# Side-chain substitutions in a minibinder against Cas2

The target was the CRISPR-associated endonuclease Cas2 from the Microgenomates group.

Target sequence: MVREKLRDAILLALEKAIDGAVEFADFYDNPRRYVWYGPRWEYPKSTLSAAIARLRKGGLVEKIIDEDRVVLKLTDAGRDWLLRNKLEDQMEHWDGVWRLVIFDIPERHTRVRDTLRRRLKEWGFNKWQKSVWASKKPLTDHLRKLVKELGIENWVLVVESTNTGL

Starting binder sequence: SDALERIKESFERALSGPGNEKYARLLREVFDRIRALRRSGNEVDRAAVERIIREVLEEQRPKHSRRFRRLLAKLFAVFAKLLFGNQ

Computed backbone of the complex, before any changes:
């Protein structure tokens, strides 16, 4: 659900922030600086506002004044909720490696190309550019198995690459 | 630099699977030419790397099919993107 994903993303963004706190106005006006949801942000501001309100009502997040600034802050209960639900483990375990699928499938093999694209989407790959898809998930062996099952080994490269992060 | 070696090691590991040996060899050739350029004191910028890539690709025309060369070109484009980031 979008609501649950946004809740989780807000809590994780606060947990990573200094002292678990961000300036409220900056967070609300510029959520992409703190909550990455993909290259296309699609939430209305009302959805973000409602998610923050639910987190405050639940005691996981608070809005306070700190040194003349209004800050949104993760509470001790919020940190405990994150630990019990193991969200930090899921987000902190990226090994810094992108898994890339690069392909050039003949035009006449539309069915196999569409099958590959569908399975990449199901597995959470994102299109970086035409015929180049990427994921942070450790799916290299699964990809090689799929490529072999589809019989397209000569048209597909499965590659791991370290993010240079400059 | 360290970034070039990290990218090289990552690609060599990922291309160690069955059927990827000729791609790995050709990518290593590109790396070796980049290193040679650096060791001779020349500037290694995006244009120099793209020139090396074009040279390696052109050398494959009499040896390999168009489809192999197109897939290799896509691999090299990804390599250049990772080496120079968002430039």
């Amino acid at each position: 659900m979008v609501r649950e994903k946004l809740r989780d993303a807000i809590l994780l963004a606060l947990e990573k922030a200094i002292d678990g706190a961000v300036e409220f106005a900056d967070f609300y006006d510029n959520p992409r600086r703190y909550v990455w949801y993909g290259p296309r942000w699609e939430y209305p501001k009302s959805t973000l506002s409602a998610a923050i309100a639910r987190l405050r009502k639940g005691g996981l997040v608070e809005k306070i004044i700190d040194e003349d600034r209004v800050v949104l802050k993760l509470t001790d209960a919020g940190r405990d909720w994150l630990l019990r639900n193991k969200l930090e483990d899921q987000m902190e375990h990226w090994d810094g490696v992108w898994r890339l699928v690069i392909f050039d499938i003949p035009e006449r093999h539309t069915r196999v190309r569409d099958t590959l694209r569908r399975r990449l989407k199901e597995w959470g790959f994102n299109k970086w550019q035409k015929s180049v898809w990427a994921s942070k998930k450790p799916l290299t062996d699964h990809l090689r198995k799929l490529v072999k099952e589809l019989g397209i080994e000569n048209w597909v490269l499965v590659v791991e690459s370290t993010n240079t992060g400059l | 630099s360290d970034a070039l070696e990290r990218i090289k090691e990552s690609f060599e590991r990922a291309l160690s699977g069955p059927g990827n040996e000729k791609y790995a060899r050709l990518l290593r050739e590109v790396f070796d030419r980049i290193r040679a350029l650096r060791r001779s004191g020349n500037e290694v910028d995006r244009a120099a790397v793209e020139r090396i890539i074009r040279e390696v690709l052109e050398e494959q025309r009499p040896k390999h099919s168009r489809r192999f060369r197109r897939l290799l070109a896509k691999l090299f484009a990804v390599f250049a993107k990772l080496l120079f980031g968002n430039q």

All structures and binding effects described here were predicted by computation, and none was measured in an experiment.

## Leu71Ile

Leu71, in the binder's fourth helix, lay against target residues Ile102, Phe103, Trp155 and Leu157. Its replacement by isoleucine was predicted to be harmless. Ile71 kept Trp155 and Leu157 but traded the other two for Asp104, while binder Lys74 lost its salt bridge to that aspartate. A hydrophobic side chain of equal size apparently served as well, despite branching differently.

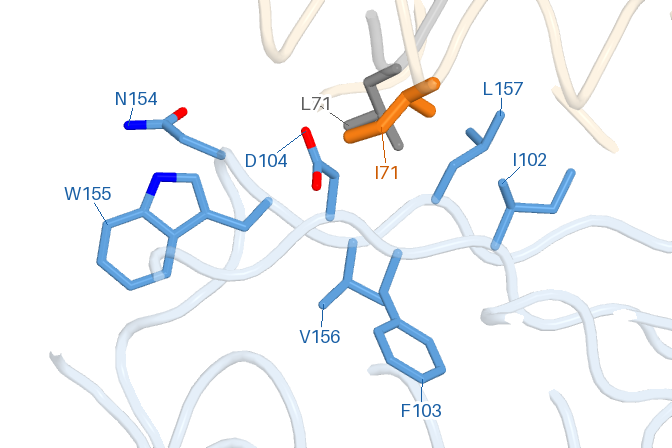
Leu71Ile, with the old side chain in gray, the new one in orange and target residues, including Ile102, Trp155 and Leu157, in blue. Each close-up shows one of several predicted models, with close polar atoms joined by dashes; the description keeps to bonds found in a majority of the models.

## Phe11Met

In the binder's first helix, Phe11 rested on the target strand at Val159, Glu160 and Ser161. Methionine left the prediction essentially unchanged. The mutant could not be placed reliably on the target, so whether its flexible side chain covered the same surface remained uncertain.

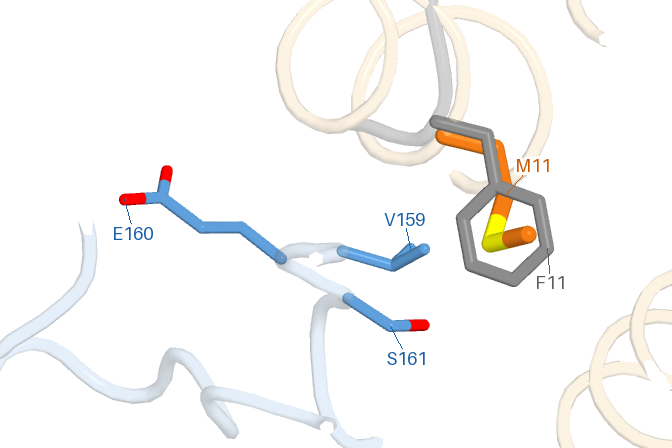
Phe11Met, laid onto the earlier design's pose, beside target Val159, Glu160 and Ser161.

## Ile7Leu + Leu71Val

This mutant altered both Ile7, which touched target Thr164 from the first helix, and Leu71 on its hydrophobic patch. It came out behind the running best in the prediction. No dependable pose emerged. Valine may have been too short to fill the space at 71, but the pair did not separate the two effects.

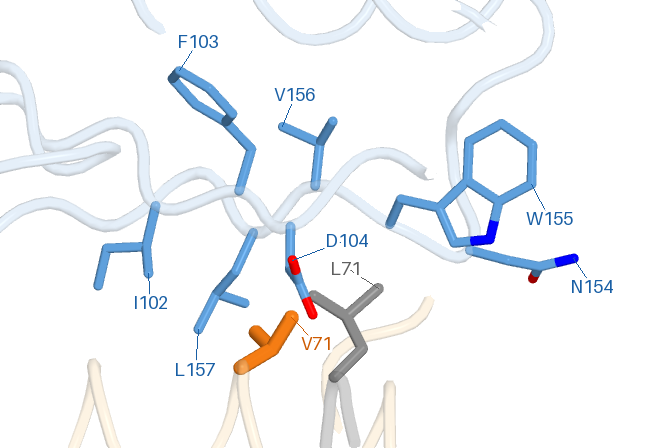
Leu71Val among target residues including Ile102, Phe103, Trp155 and Leu157.

## Lys81Tyr

Lys81, in the binder's fourth helix, only grazed target Trp128 and Gln129. The prediction rated tyrosine about level with it. Tyr81 met a different target residue, Trp41, and binder Phe11 lost touch with Ser161. The new aromatic contact brought no evident net benefit.

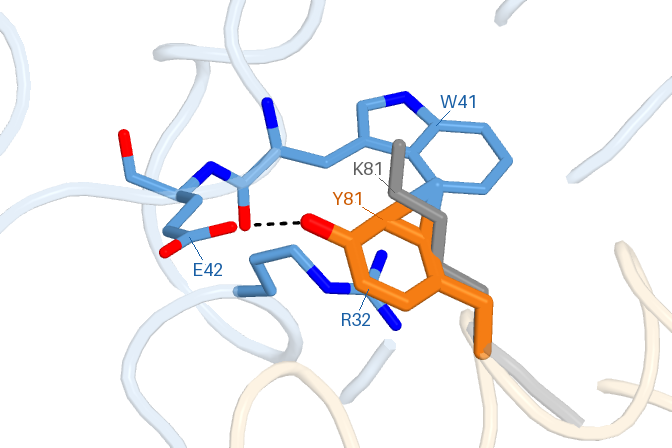
Lys81Tyr near target Arg32, Trp41 and Glu42, with the old binder laid onto the new pose.

## Ile7Leu

Ile7, the binder's contact with target Thr164, was now changed by itself. The substitution was predicted to be harmless, although the binding geometry was uncertain. This suggested that the earlier double mutant had suffered from Leu71Val, or from the combination.

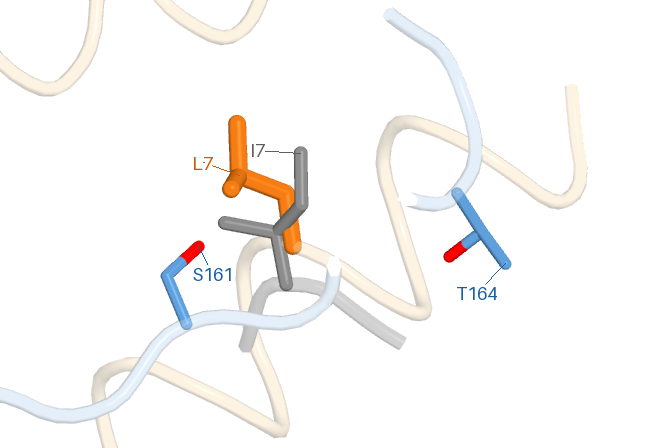
Ile7Leu beside target Ser161 and Thr164.

## Leu82Gln

Binder Leu82, late in the fourth helix, leaned on target Trp128 and hydrogen-bonded through its backbone to Thr164. With glutamine, the design came out neither ahead nor behind in the prediction. Its pose was too uncertain to show how the polar side chain was accommodated.

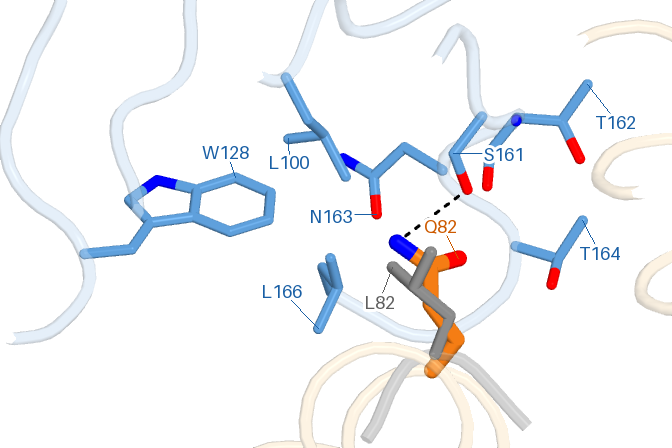
Leu82Gln with target residues including Leu100, Trp128, Thr164 and Leu166.

## Ala48Pro

Ala48 sat in the binder's third helix and had no lasting contact with the target. Proline was predicted to be harmless there. It too stayed clear of the target, though binder Ala14 lost its backbone hydrogen bond to Arg144. Proline can disrupt a helix, but any such effect made little difference here.

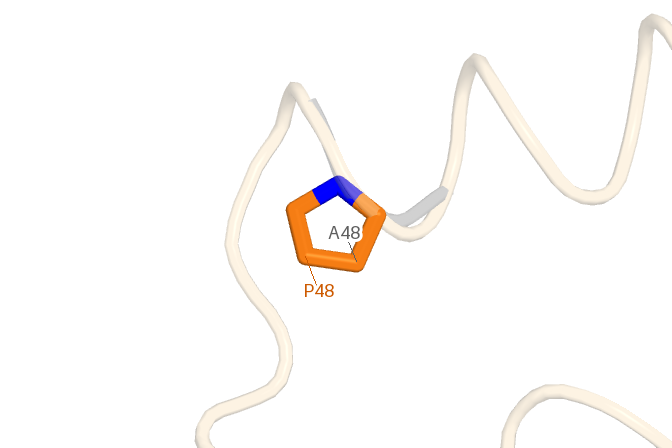
Ala48Pro, with the old binder laid onto the new pose and no target residue near enough to be drawn.

## Arg67Ala + Lys74Gly

Both Arg67 and Lys74, in the binder's fourth helix, formed salt bridges with target Asp104. Arg67 also bonded to that residue's backbone and touched Pro106 and Trp155, while Lys74 lay on Ile102 and bonded to the Phe103 backbone. Replacing them together was predicted to be harmful, and no reliable pose was found. Removing two positive charges beside the aspartate was a plausible cause, and glycine may also have loosened the helix.

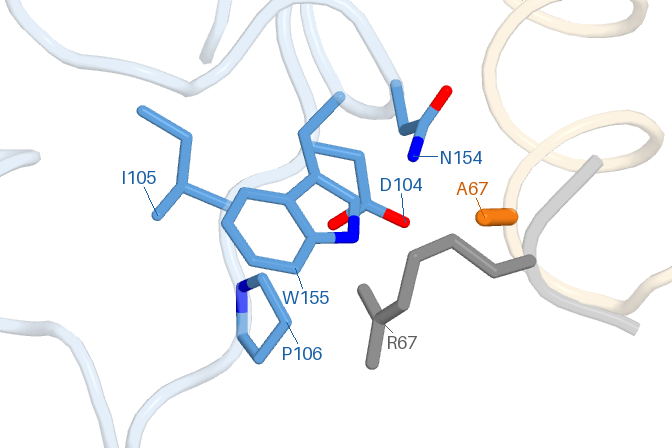
Arg67Ala near target Asp104, Pro106 and Trp155.

## Leu75Ala

Binder Leu75, a helical turn beyond Leu71, pressed against target Ile102 and Leu157. The alanine mutant came out far ahead in the prediction and became the running best.

Ala75 hardly reached either residue, but contacts appeared elsewhere: binder Leu4 and Leu83 met target Leu166, and binder Arg13 formed a salt bridge with Glu160. Among the losses were the salt bridge from Lys74 to target Asp104 and the contact of Val78 with target Ile102. The smaller side chain may have let the helices settle differently on the target, so that a local loss of packing was outweighed.

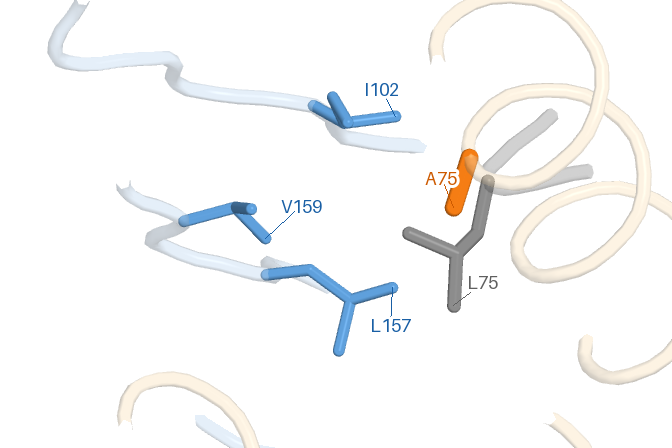
Leu75Ala facing target Ile102, Leu157 and Val159.

## Arg67Lys

In the new running best, Arg67 touched target Asp104 and Pro106 and retained its salt bridge to the aspartate. Lysine was predicted to be very harmful, and the mutant had no trustworthy pose. Positive charge alone thus seemed insufficient. Arginine's longer reach and flat guanidinium group, which can donate several hydrogen bonds, probably suited this target loop better.

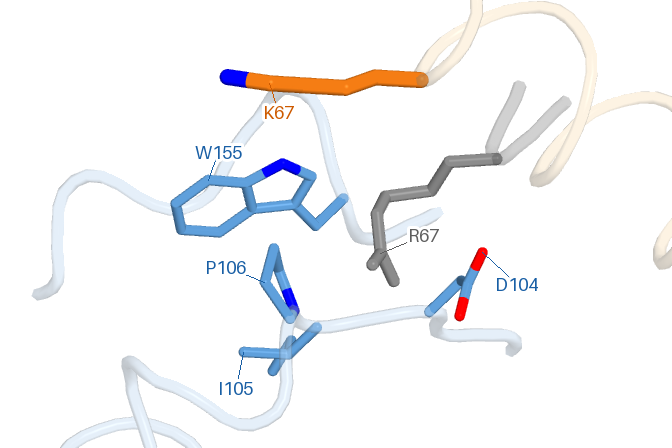
Arg67Lys beside target Asp104, Ile105, Pro106 and Trp155.

## Tyr23Ala

From the binder's second helix, Tyr23 covered target Leu157. Shortening it to alanine put the design behind in the prediction. Ala23 made no stable target contact, and binder Ile7 and Leu83 came away from Thr164 and Leu166, respectively. The ring probably supplied nonpolar packing that a methyl group could not.

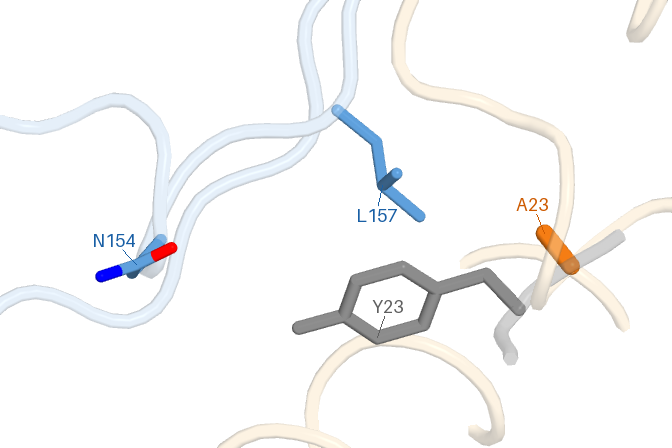
Tyr23Ala near target Asn154 and Leu157.

## Lys81Arg + Gly85Lys

Neither Lys81 nor Gly85, in the loop after the binder's fourth helix, held a steady target contact in the running best. The two substitutions together were predicted to be helpful and were carried forward.

Arg81 hydrogen-bonded to target Gln129, while Lys85 bonded to the Asn163 backbone and lay along Asn163 and Thr164. Binder Phe11 also gained a backbone-to-backbone hydrogen bond with Glu160. Long polar side chains seemed to reach previously unused partners, though the share due to each was unknown.

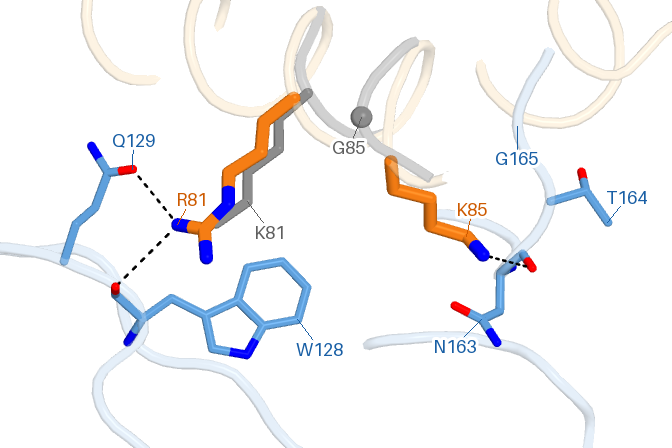
Lys81Arg + Gly85Lys with target Trp128, Gln129, Asn163, Thr164 and Gly165.

## Leu15Ile + Tyr23Leu + Lys74Val

Leu15, in the binder's first helix, touched target Val159, and Tyr23 touched Leu157. Lys74 lay against target Ile102 and Ser131 and bonded to the Phe103 backbone. The triple mutant came out behind in the prediction.

Ile15 lost contact, Leu23 shifted to Val159, and Val74 kept only Ile102, having no side-chain donor for a hydrogen bond. Binder Arg13 moved close to the similarly charged target Arg99, and Phe11 lost its bond to Glu160. Any of these changes could have contributed.

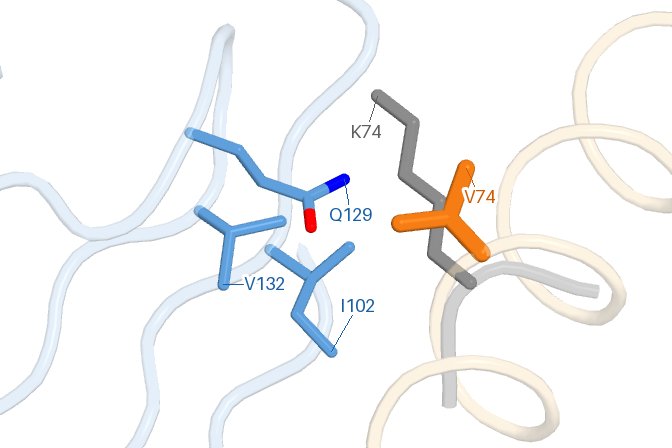
Lys74Val near target Ile102, Gln129 and Val132, with the old binder laid onto the new pose.

## Ala3Gln + Arg67Tyr + Lys74Ala

Ala3, early in the binder's first helix, sat against target Thr164 and Gly165. Arg67 engaged target Asp104, Pro106 and Trp155, and Lys74 held the Phe103 backbone. Changing all three was predicted to be very harmful and left the pose unresolved. The result agreed with a need for arginine at 67, without singling out that substitution.

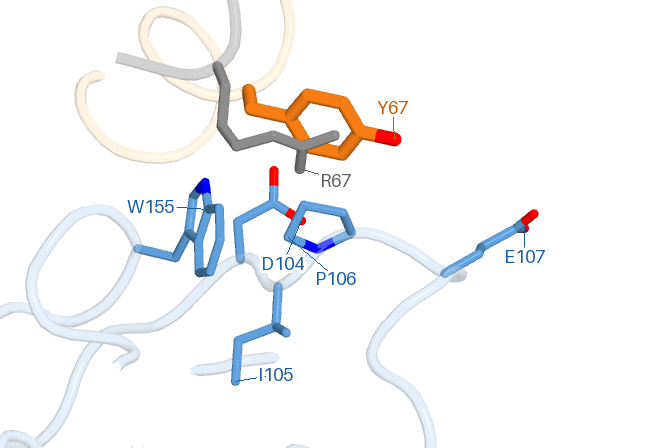
Arg67Tyr beside target residues including Asp104, Pro106 and Trp155.

## Gly17Arg

Gly17 lay in the loop after the binder's first helix, without a persistent target contact. With arginine, the design fell far behind the running best in the prediction. Arg17 found no steady partner, while binder Ser10 lost its packing on Ser161 and Phe11 its hold on Glu160. Replacing a flexible glycine may have disturbed the preceding helix, though the contacts did not establish a cause.

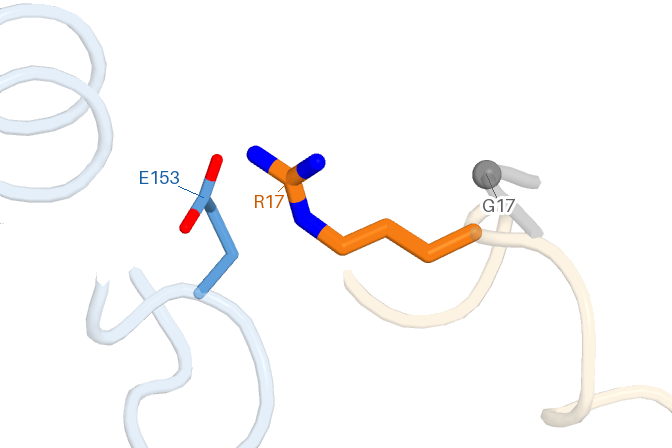
Gly17Arg near target Glu153, with the old binder laid onto the new pose.

## Ile7Val + Tyr23Ala

By this stage binder Ile7 only brushed target Ser161, Thr162 and Thr164, while Tyr23 still rested on Leu157. The prediction placed the double mutant far behind. Neither smaller side chain kept a target contact, and Ser10 and Phe11 again lost their contacts with target Ser161 and Glu160. Tyr23Ala had been harmful alone in an earlier background, so the part played by Ile7Val was unclear.

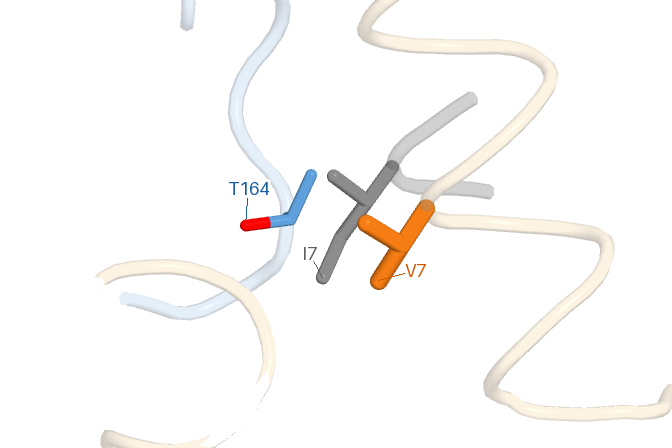
Ile7Val near target Thr164, with the old binder laid onto the new pose.

## Arg6Gln + Ala14Ser + Asn20Lys

In the binder's first helix, Arg6 skimmed target Thr162 and Thr164, and Ala14 lay on Val159 and Glu160 with its backbone bonded to Arg144. Asn20, in the following loop, lightly touched target Arg144 and Leu157. This mutant came out ahead in the prediction and became the running best.

Gln6 hydrogen-bonded to Thr164, and Ser14 kept alanine's contacts while adding a bond to the Glu160 backbone. Lys20 had no steady partner. The new hydrogen bonds offered a likely explanation, but no substitution was tested alone.

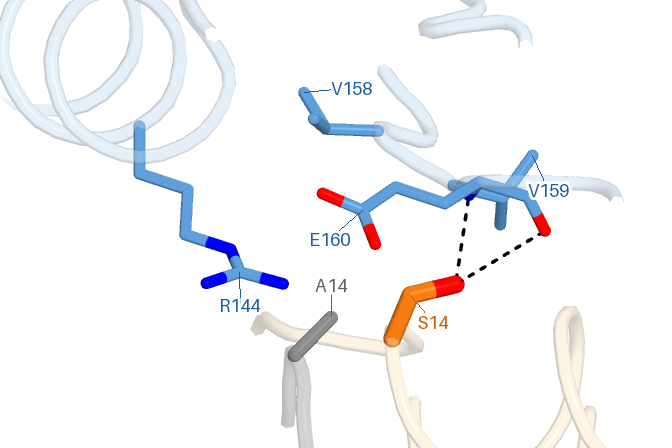
Ala14Ser with target Arg144, Val158, Val159 and Glu160.

## Gly17Arg with Gln6, Ser14 and Lys20

Binder Gly17, still without a steady target contact, was again replaced by arginine. In this background the substitution was predicted to be helpful, and it was kept.

Arg17 lay against target Arg144 despite their like charges. Binder Lys20 now bonded to the backbones of Glu153 and Val156 and touched Leu157, while Ser10 lost its bond to the Glu160 backbone and Ser16 its bond to Arg144. The benefit may have come from a rearranged loop that put Lys20 to use, an option absent when position 20 was asparagine.

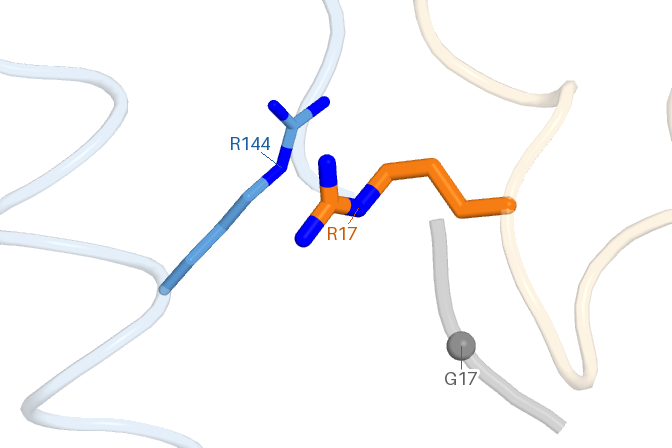
Gly17Arg beside target Arg144, with the old binder laid onto the new pose.

## The resulting design and the target's preferences

The best design overall carried Arg6Gln + Ala14Ser + Gly17Arg + Asn20Lys + Leu75Ala + Lys81Arg + Gly85Lys. It came out far ahead of the starting binder in the prediction, with a confidently modelled interface.

Final binder sequence: SDALEQIKESFERSLSRPGKEKYARLLREVFDRIRALRRSGNEVDRAAVERIIREVLEEQRPKHSRRFRRLLAKAFAVFARLLFKNQ

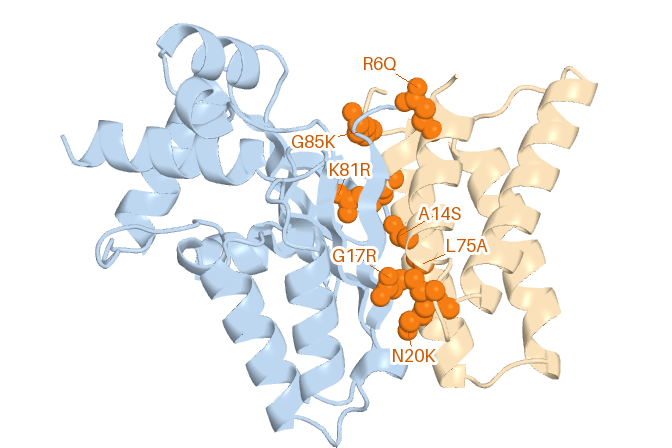
The whole final complex, with the target in pale blue, the binder in pale orange and side chains that differ from the start as orange spheres.

The predictions favored a nonpolar center over target Ile102, Trp155, Leu157 and Val159. The binder supplied it with leucine or isoleucine at 71, a large side chain such as tyrosine at 23, and Phe11 and Val78 alongside. At binder position 75, small alanine was strongly preferred to leucine.

Around this center, the predictions favored well-placed polar groups. Target Asp104 was best served by binder Arg67, accompanied by Arg70 and Lys74. Binder Gln6, Ser14, Arg81 and Lys85, each introduced as part of a group, offered hydrogen bonds to target Thr164, Glu160, Gln129 and Asn163, respectively. Binder Lys20 reached exposed target backbone at Glu153 and Val156.

The predictions argued against lysine at binder position 67 and alanine at 23, and, less conclusively, against valine at 71 or removing Lys74. Arginine at 17 was favored only once Gln6, Ser14 and Lys20 were present, so its predicted value depended on the rest of the binder.